Side-chain changes in an antibody Fv directed at a predicted phage-specific transcriptional regulator

The target was a predicted phage-specific transcriptional regulator from Gammaproteobacteria, possibly a single domain of it: MNELQFMSLKEVIELVTLKKTAIYDKIKKGEFPPQIRMGGNTIVFIKSELEFYLASKILEKDEKETVQKILEKREETFKPILEMYM

The starting heavy (HC) and light (LC) variable domains, each numbered sequentially, were: VH: QVQLVQSGGEVKKPGASVKVSCKASGYTPPAASYSWVRQAPGQGLEWMGWIIRLLGLTNYEQKFQGRVTMTTDTSTGTAYMELRSLTSDDTAVYYCARNELDSKTKEFHYALGVWGQGTTVTVSS VL: DIQLTQSPDSLAVSLGERATINCKSSQSLFLSTKQRNVLAWYQQKPGQPPKLLIYWASTRESGVPDRFSGSGSGTDFTLTISSLQAEDVAVYYCQQQLLMLSTFGGGTKVDIK

A model of the two together, with the target as the first chain:
Amino acid sequence: MNELQFMSLKEVIELVTLKKTAIYDKIKKGEFPPQIRMGGNTIVFIKSELEFYLASKILEKDEKETVQKILEKREETFKPILEMYM
Amino acid sequence: QVQLVQSGGEVKKPGASVKVSCKASGYTPPAASYSWVRQAPGQGLEWMGWIIRLLGLTNYEQKFQGRVTMTTDTSTGTAYMELRSLTSDDTAVYYCARNELDSKTKEFHYALGVWGQGTTVTVSS
Amino acid sequence: DIQLTQSPDSLAVSLGERATINCKSSQSLFLSTKQRNVLAWYQQKPGQPPKLLIYWASTRESGVPDRFSGSGSGTDFTLTISSLQAEDVAVYYCQQQLLMLSTFGGGTKVDIK
Repeated sequence: MNELQFMSLKEVIELVTLKKTAIYDKIKKGEFPPQIRMGGNTIVFIKSELEFYLASKILEKDEKETVQKILEKREETFKPILEMYM
Repeated sequence: QVQLVQSGGEVKKPGASVKVSCKASGYTPPAASYSWVRQAPGQGLEWMGWIIRLLGLTNYEQKFQGRVTMTTDTSTGTAYMELRSLTSDDTAVYYCARNELDSKTKEFHYALGVWGQGTTVTVSS
Repeated sequence: DIQLTQSPDSLAVSLGERATINCKSSQSLFLSTKQRNVLAWYQQKPGQPPKLLIYWASTRESGVPDRFSGSGSGTDFTLTISSLQAEDVAVYYCQQQLLMLSTFGGGTKVDIK
């Protein structure tokens, strides 16, 4: 991931061609990249994670394994950044 | 093995600006942070500031605030440092350096593990 | 601002003898969330960029010879070269990187006596 860019739920719905309820159901099951809450009822998604998810779907990879890799990458990317501020 | 390759030396007149590049050879993690450090002839190391690549966040040493701009270009994997309003006191070797992360745990080490070769900037009338 | 003061400014040590370099910080470098002291040591040979030797005050970087060791805590830190070799002639710097700022010590030049 070279740039951090966010997508709105509306943009995600258009990108993956799934309805809002289907996306949230998949998130509950660990089958879709989870949202990030920005406050004030605003949620966003990370664009590069959606791109990776789609590439993984095209190659018929397991969705739960894909999401586990995404979450591991989140930890590896953002934890060192927080540590820099200590 | 990652290497940082910097742009070539430059000769500048007082009042001009200089922009030094620092390109990583190989993979650059999104969390990469770069420090810029300079060294005047016969003098010690002076930290100028740093930039976090992913977020574009910077923090500059107070004496350089307003004169320095640090940026990154994700498409080329290159970090830049621009120093404006040059004086003869800015004659130095300018280094870029990257913070070290533990290869297994990804823990931040609070140290500069990879250094560029340096770029000599000479400011003379 | 955290200030780092190195001493001595220079020293000459016979081959095979011990060199000791001190670094004092104006504030504690102990990071309680990590239970470690945030101090690094660098070696710089003429015409070369600095090279990381020690981080976390006492942890050797991969590939650094065992004769280099770091010690100390809080505000007082030491770099020791247990048996000086010809290739150890260099300037040595301590560095801290707390709270998104960084400072270097003034450097210590090590020569063969």

All structures and shifts in binding were computed, and none was checked by experiment.

In round 1, swapping in HC L54->Y left predicted binding about the same. Leucine in this CDR-H2 position had packed against target E3, L4, F78 and I81, and tyrosine kept the last three while trading E3 for T77. The largely nonpolar patch appeared to accept either side chain, and leucine was kept.

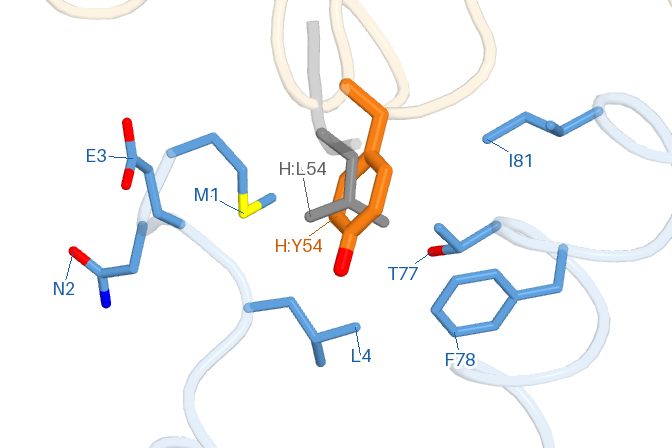
HC L54->Y beside target L4, T77, F78 and I81, with the old side chain gray, the new one orange and the target blue. Each close-up shows one of several predicted models, with close polar atoms joined by dashes; the discussion ignores those that don't recur across predictions.

For HC L55->G in round 2, the predicted direction of binding was sharply downward. Leucine had rested on target L4 and I81, whereas the variant could not be placed reliably. Glycine probably removed hydrophobic cover and may also have loosened the loop.

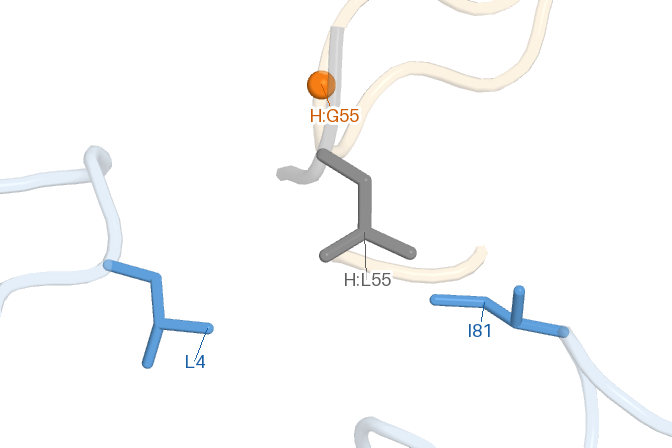
HC L55->G with target L4 and I81.

In round 3, HC F108->L rendered the Fv a stronger predicted binder, and this became the working design. Like phenylalanine, leucine packed on target E83 and M84 from CDR-H3 and made a backbone hydrogen bond to E83. LC K34 lost its packing on target E83, kept the salt bridge and came near the like-charged target K79. These contacts did not explain the gain, although the ring was evidently dispensable.

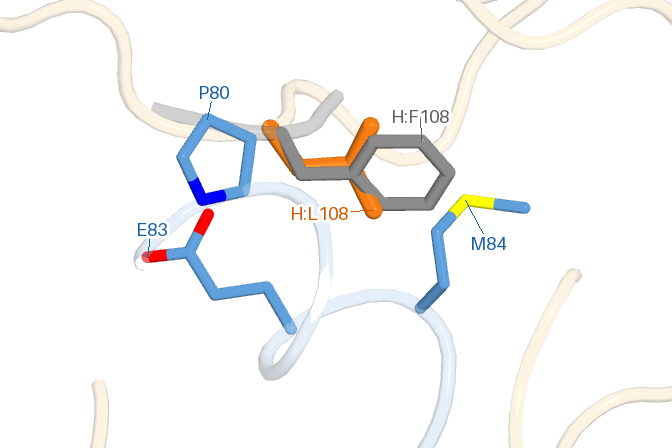
HC F108->L with target P80, E83 and M84.

Round 4 swapped in HC S33->G/I52->L/L101->T/L108->S and produced a far weaker predicted binder with no dependable model. The original residues had together covered target P80, I81, E83 and M84. Three replacements were smaller, so lost packing was a plausible cause, but none was tested alone.

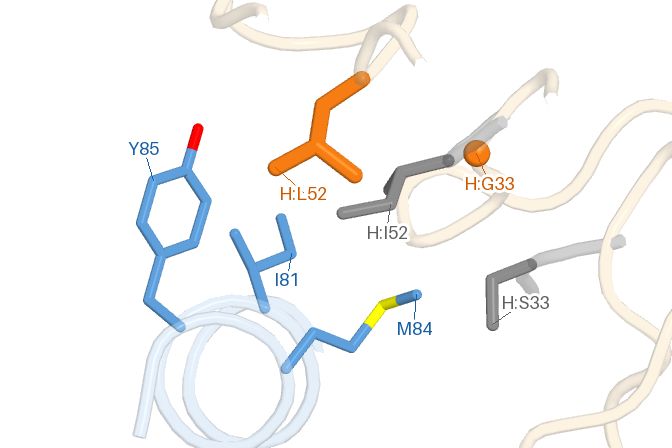
HC I52->L and S33->G with target I81, M84 and Y85.

With HC I52->L/L54->I and LC L31->A/L99->F in round 5, computed binding fell steeply. The HC pair had lain against target L4, F78, I81 and M84, while LC L31 packed on target M86 and LC L99 hydrogen-bonded to it through the backbones. No binding mode was resolved. Altered branching in CDR-H2 or altered bulk near target M86 could each have contributed.

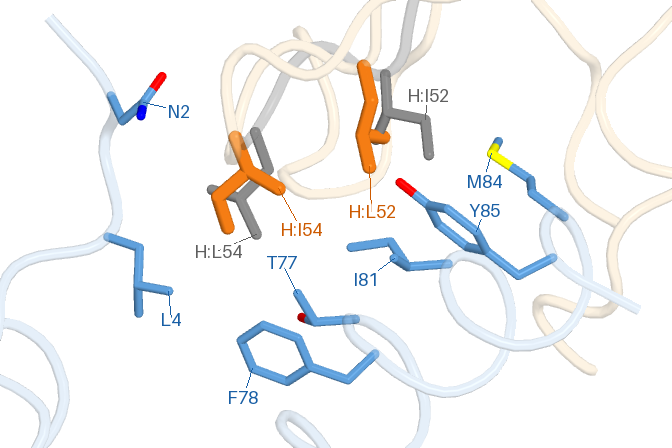
HC L54->I and I52->L with target L4, F78, I81 and M84.

In round 6, HC I52->Y made the Fv less potent at binding in the predictions. Tyrosine retained isoleucine's packing on target I81 and M84 and added a hydrogen bond to the target T77 backbone. However, HC L54 lost target I81, which HC W50 and L57 now touched, and HC W50 lost target Y85. Displacement of neighbors by the ring may have outweighed the new bond.

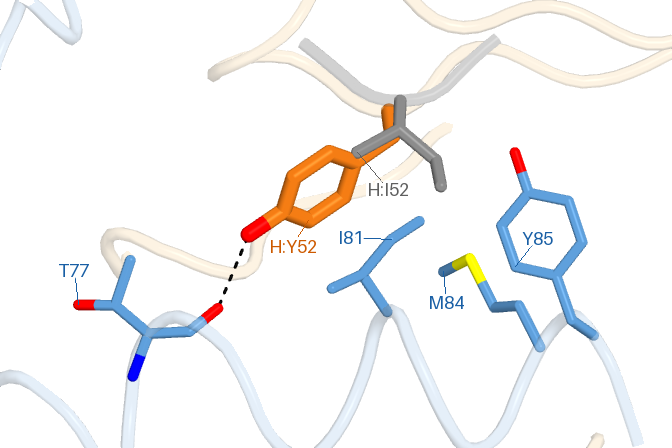
HC I52->Y with target T77, I81, M84 and Y85.

Swapping in HC I52->L/R53->N and LC K34->Q/L99->P in round 7 gave much weaker modelled binding, and the complex was too uncertain to interpret. HC R53 had only grazed target N2, but neutral glutamine could not preserve the salt bridge from LC K34 to target E83. HC I52->L had now appeared in three large losses, though never by itself.

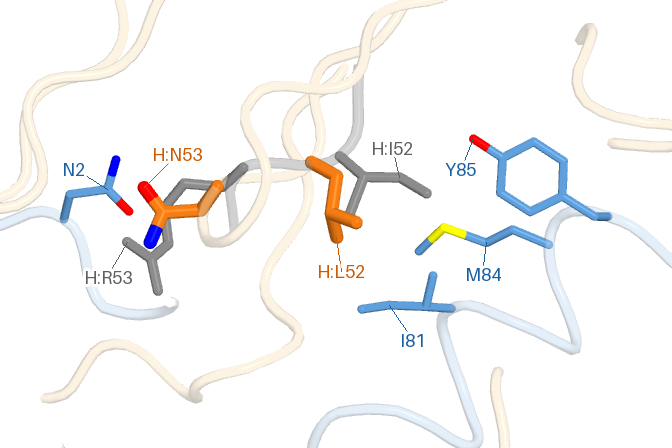
HC I52->L and R53->N with target N2, I81, M84 and Y85.

For HC P30->R/N99->M/T105->I with LC L99->F in round 8, predicted binding moved far downward. HC P30 had brushed target K73 and T77, HC N99 had packed on target M84, HC T105 had no steady partner, and LC L99 had bonded to target M86. Arginine might have been repelled by target K73, but without a credible structure the cause remained open.

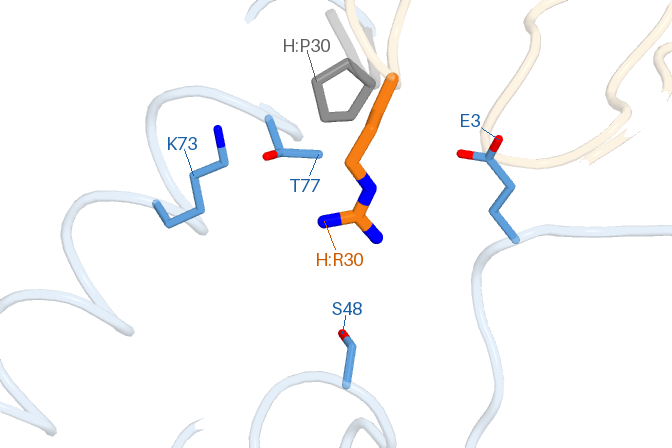
HC P30->R with target K73 and T77.

In round 9, HC P30->A/N99->I/K106->H/L108->N strengthened predicted binding, and all four changes entered the working design. HC A30 settled onto target T77, while HC I99 and H106 kept their predecessors' contacts with target M84 and E76, respectively. HC N108 shifted its packing from target M84 to P80, maintained its contacts with target E83 and added a hydrogen bond to the target P80 backbone. An amide suits an accessible helix carbonyl, although its contribution was not isolated here.

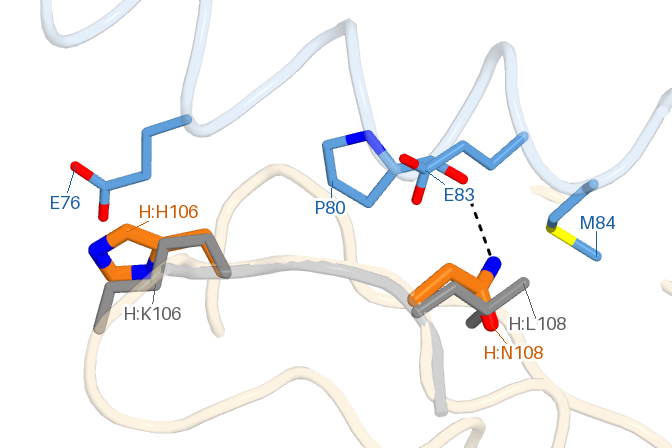
HC L108->N and K106->H with target E76, P80, E83 and M84.

Swapping in HC R53->M in round 10 yielded about the same expected affinity, and arginine was retained. Its hydrogen bond to the target N2 backbone gave way to packing on target M1. HC W50 regained target Y85, while HC L54 lost target E3 and I81 and LC L99 lost packing on target M86. The exchanges may have roughly cancelled.

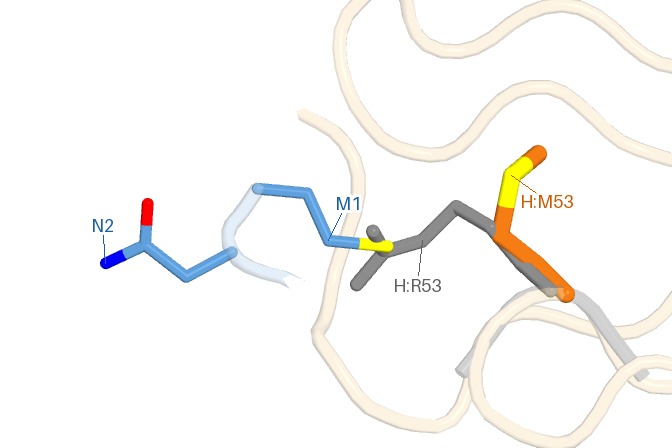
HC R53->M with target M1 and N2.

With HC A31->W/I99->N/Y110->K and LC L99->P in round 11, predicted binding moved upward, and the set was carried forward. HC W31 lay on target T77 and P80, without alanine's contact to I81, and the restored HC N99 still met target M84. HC K110 packed on target M84, replacing tyrosine's packing and hydrogen bond at E83. LC P99, which has no backbone NH, lost the bond to target M86, and other packing on target M86 and E76 also faded. Tryptophan's broad face may have compensated, but credit could not be assigned to one change.

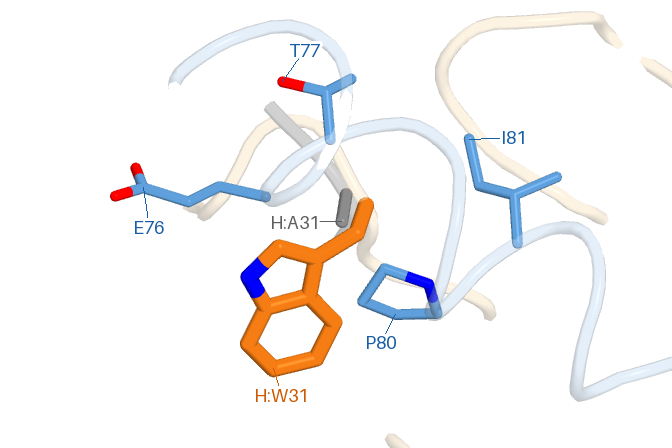
HC A31->W with target T77, P80 and I81.

In round 12, HC N108->L rendered the Fv a far poorer predicted binder, with no trustworthy arrangement on the target. Leucine could not reproduce the side-chain hydrogen bond to the target P80 backbone. Since leucine had served well in round 3, the need for asparagine seemed to depend on context, perhaps growing once the bonds from HC Y110 and LC L99 were gone.

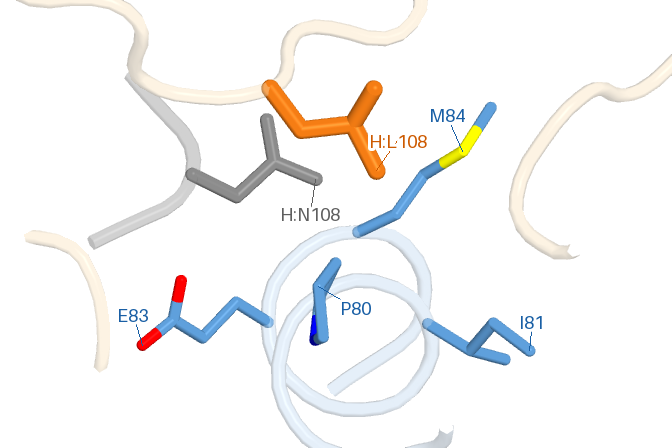
HC N108->L with target P80, E83 and M84.

Swapping in HC L54->A in round 13 left a much weaker binder in the calculations. Leucine had packed on target E3, L4, F78 and I81, whereas alanine missed F78 and scarcely reached the others. HC A30 also lost target T77, and new contacts from HC W31 and L55 did not make up the deficit. Together with round 1, this suggested a need for hydrophobic bulk.

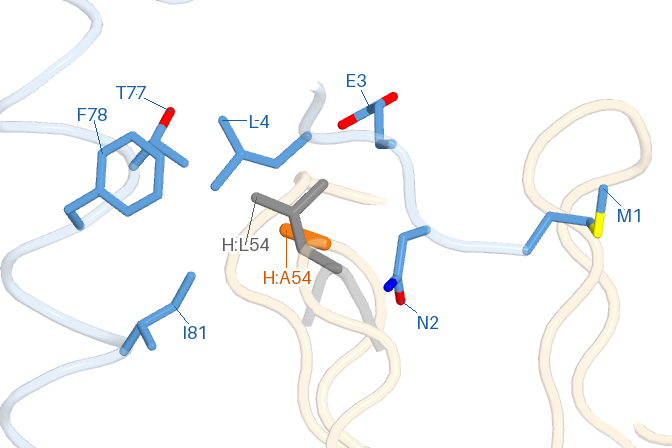
HC L54->A with target E3, L4, F78 and I81.

For HC L54->P/N108->K and LC L31->W/P99->H in round 14, the computed direction was steeply downward, and placement was uncertain. The LC residues had only skimmed the target's C-terminus. The HC changes were likelier causes, as they removed both the leucine on target F78 and the amide bonded to target P80.

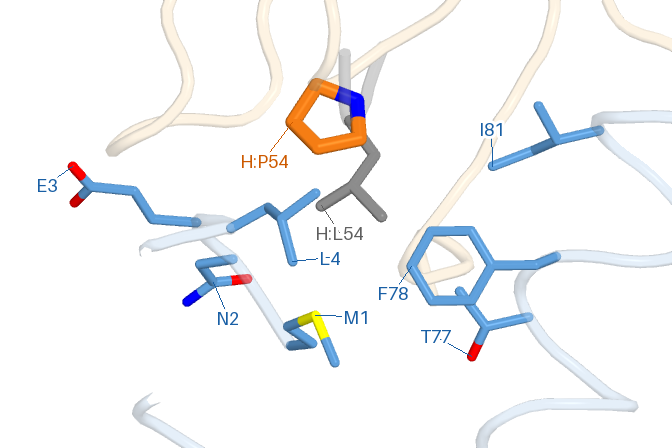
HC L54->P, laid onto the earlier design's pose, with target E3, L4, F78 and I81.

In round 15, HC L55->F lowered predicted binding. Leucine had by then only light contact with target L4 and I81. Phenylalanine packed on target L4, but HC L54 lost target E3 and L4 and HC A30 lost target T77, despite added contacts from HC W31, I52 and L57. The ring may have crowded out its more important neighbor.

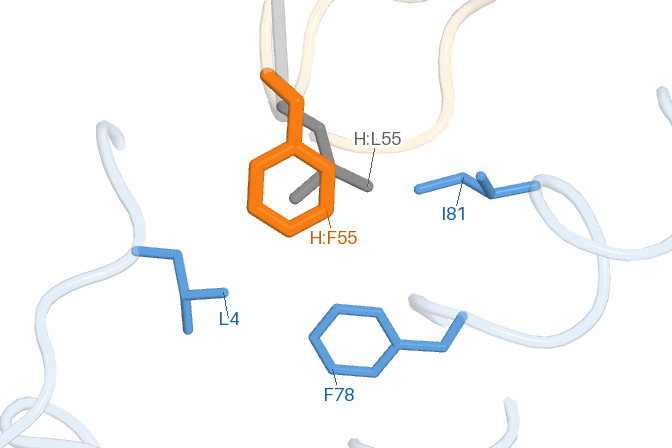
HC L55->F with target L4, F78 and I81.

Swapping in HC L57->R/N99->H/N108->D and LC M100->L in round 16 weakened predicted binding greatly and gave no reliable complex. HC L57 had grazed target Y85, LC M100 had packed on it, and HC N99 had met target M84. Aspartate could not donate a hydrogen bond to the target P80 backbone and would bring negative charge near target E83, making it a plausible but untested cause.

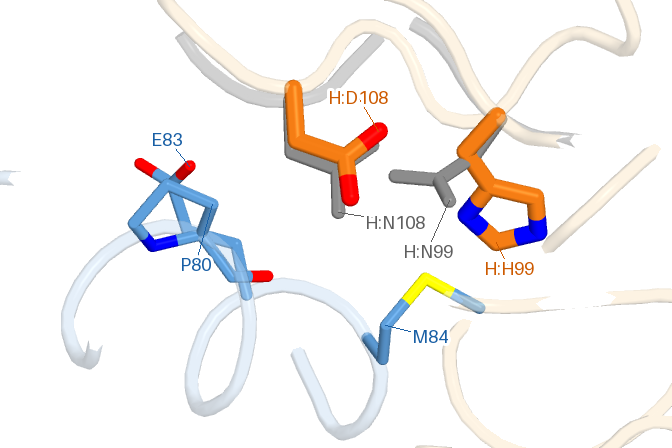
HC N108->D and N99->H, laid onto the earlier design's pose, with target P80, E83 and M84.

With HC S33->T/I52->V/L55->A/E107->D in round 17, expected binding dropped far, and no pose was convincing. HC S33 had packed on target M84, and aspartate preserved the negative charge that HC E107 held near target E83. Shortening HC I52 and L55 together probably thinned the cover over target L4, I81 and Y85.

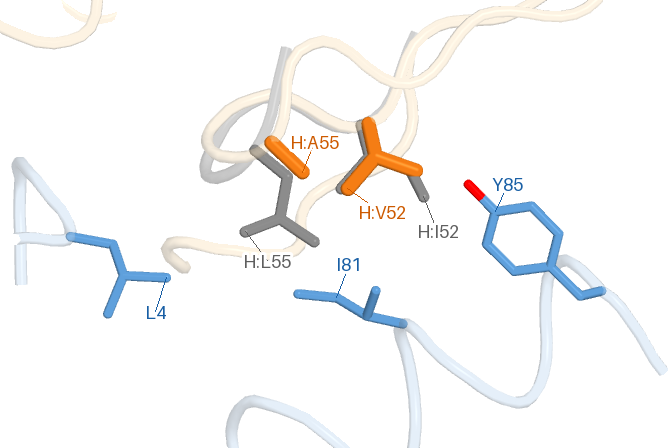
HC I52->V and L55->A, laid onto the earlier design's pose, with target L4, I81 and Y85.

The best design came from round 11 and carried HC P30->A/A31->W/K106->H/F108->N/Y110->K and LC L99->P. It was predicted to bind far better than the starting Fv, with moderate confidence in the modelled interface. Its sequence was: VH: QVQLVQSGGEVKKPGASVKVSCKASGYTPAWASYSWVRQAPGQGLEWMGWIIRLLGLTNYEQKFQGRVTMTTDTSTGTAYMELRSLTSDDTAVYYCARNELDSKTHENHKALGVWGQGTTVTVSS VL: DIQLTQSPDSLAVSLGERATINCKSSQSLFLSTKQRNVLAWYQQKPGQPPKLLIYWASTRESGVPDRFSGSGSGTDFTLTISSLQAEDVAVYYCQQQLPMLSTFGGGTKVDIK

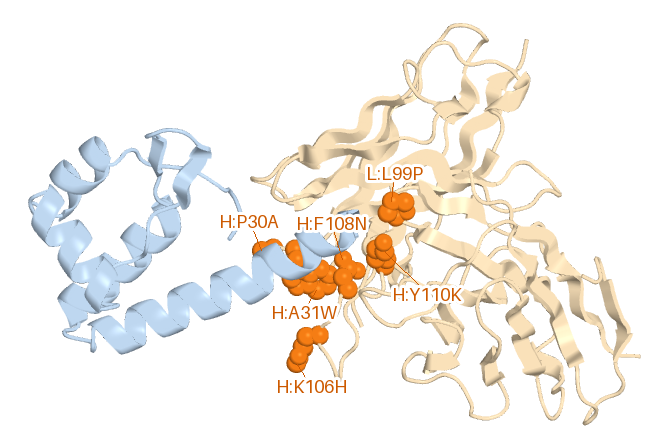
The final complex, with the target pale blue, the Fv pale orange and side chains that differ from the start as orange spheres.

Overall, the predictions favored close nonpolar cover of the target's C-terminal helix and nearby L4. HC 54 needed a sizeable hydrophobic side chain, leucine or tyrosine, against target L4, F78 and I81, flanked by aliphatic HC I52 and L55. In the final setting, HC 108 favored asparagine, bonded to target P80 and E83. The best model also placed HC A30 and W31 on target T77, HC W31 and L101 on target P80, HC S33, W50, N99 and K110 around target M84, LC M100 on target Y85, and positive LC K34 against target E83, although none of these was tested singly. The predictions argued against stripping back the side chains at HC 54 or 55, placing aromatic rings at HC 52 or 55, and accepting a new contact at the expense of neighboring packing.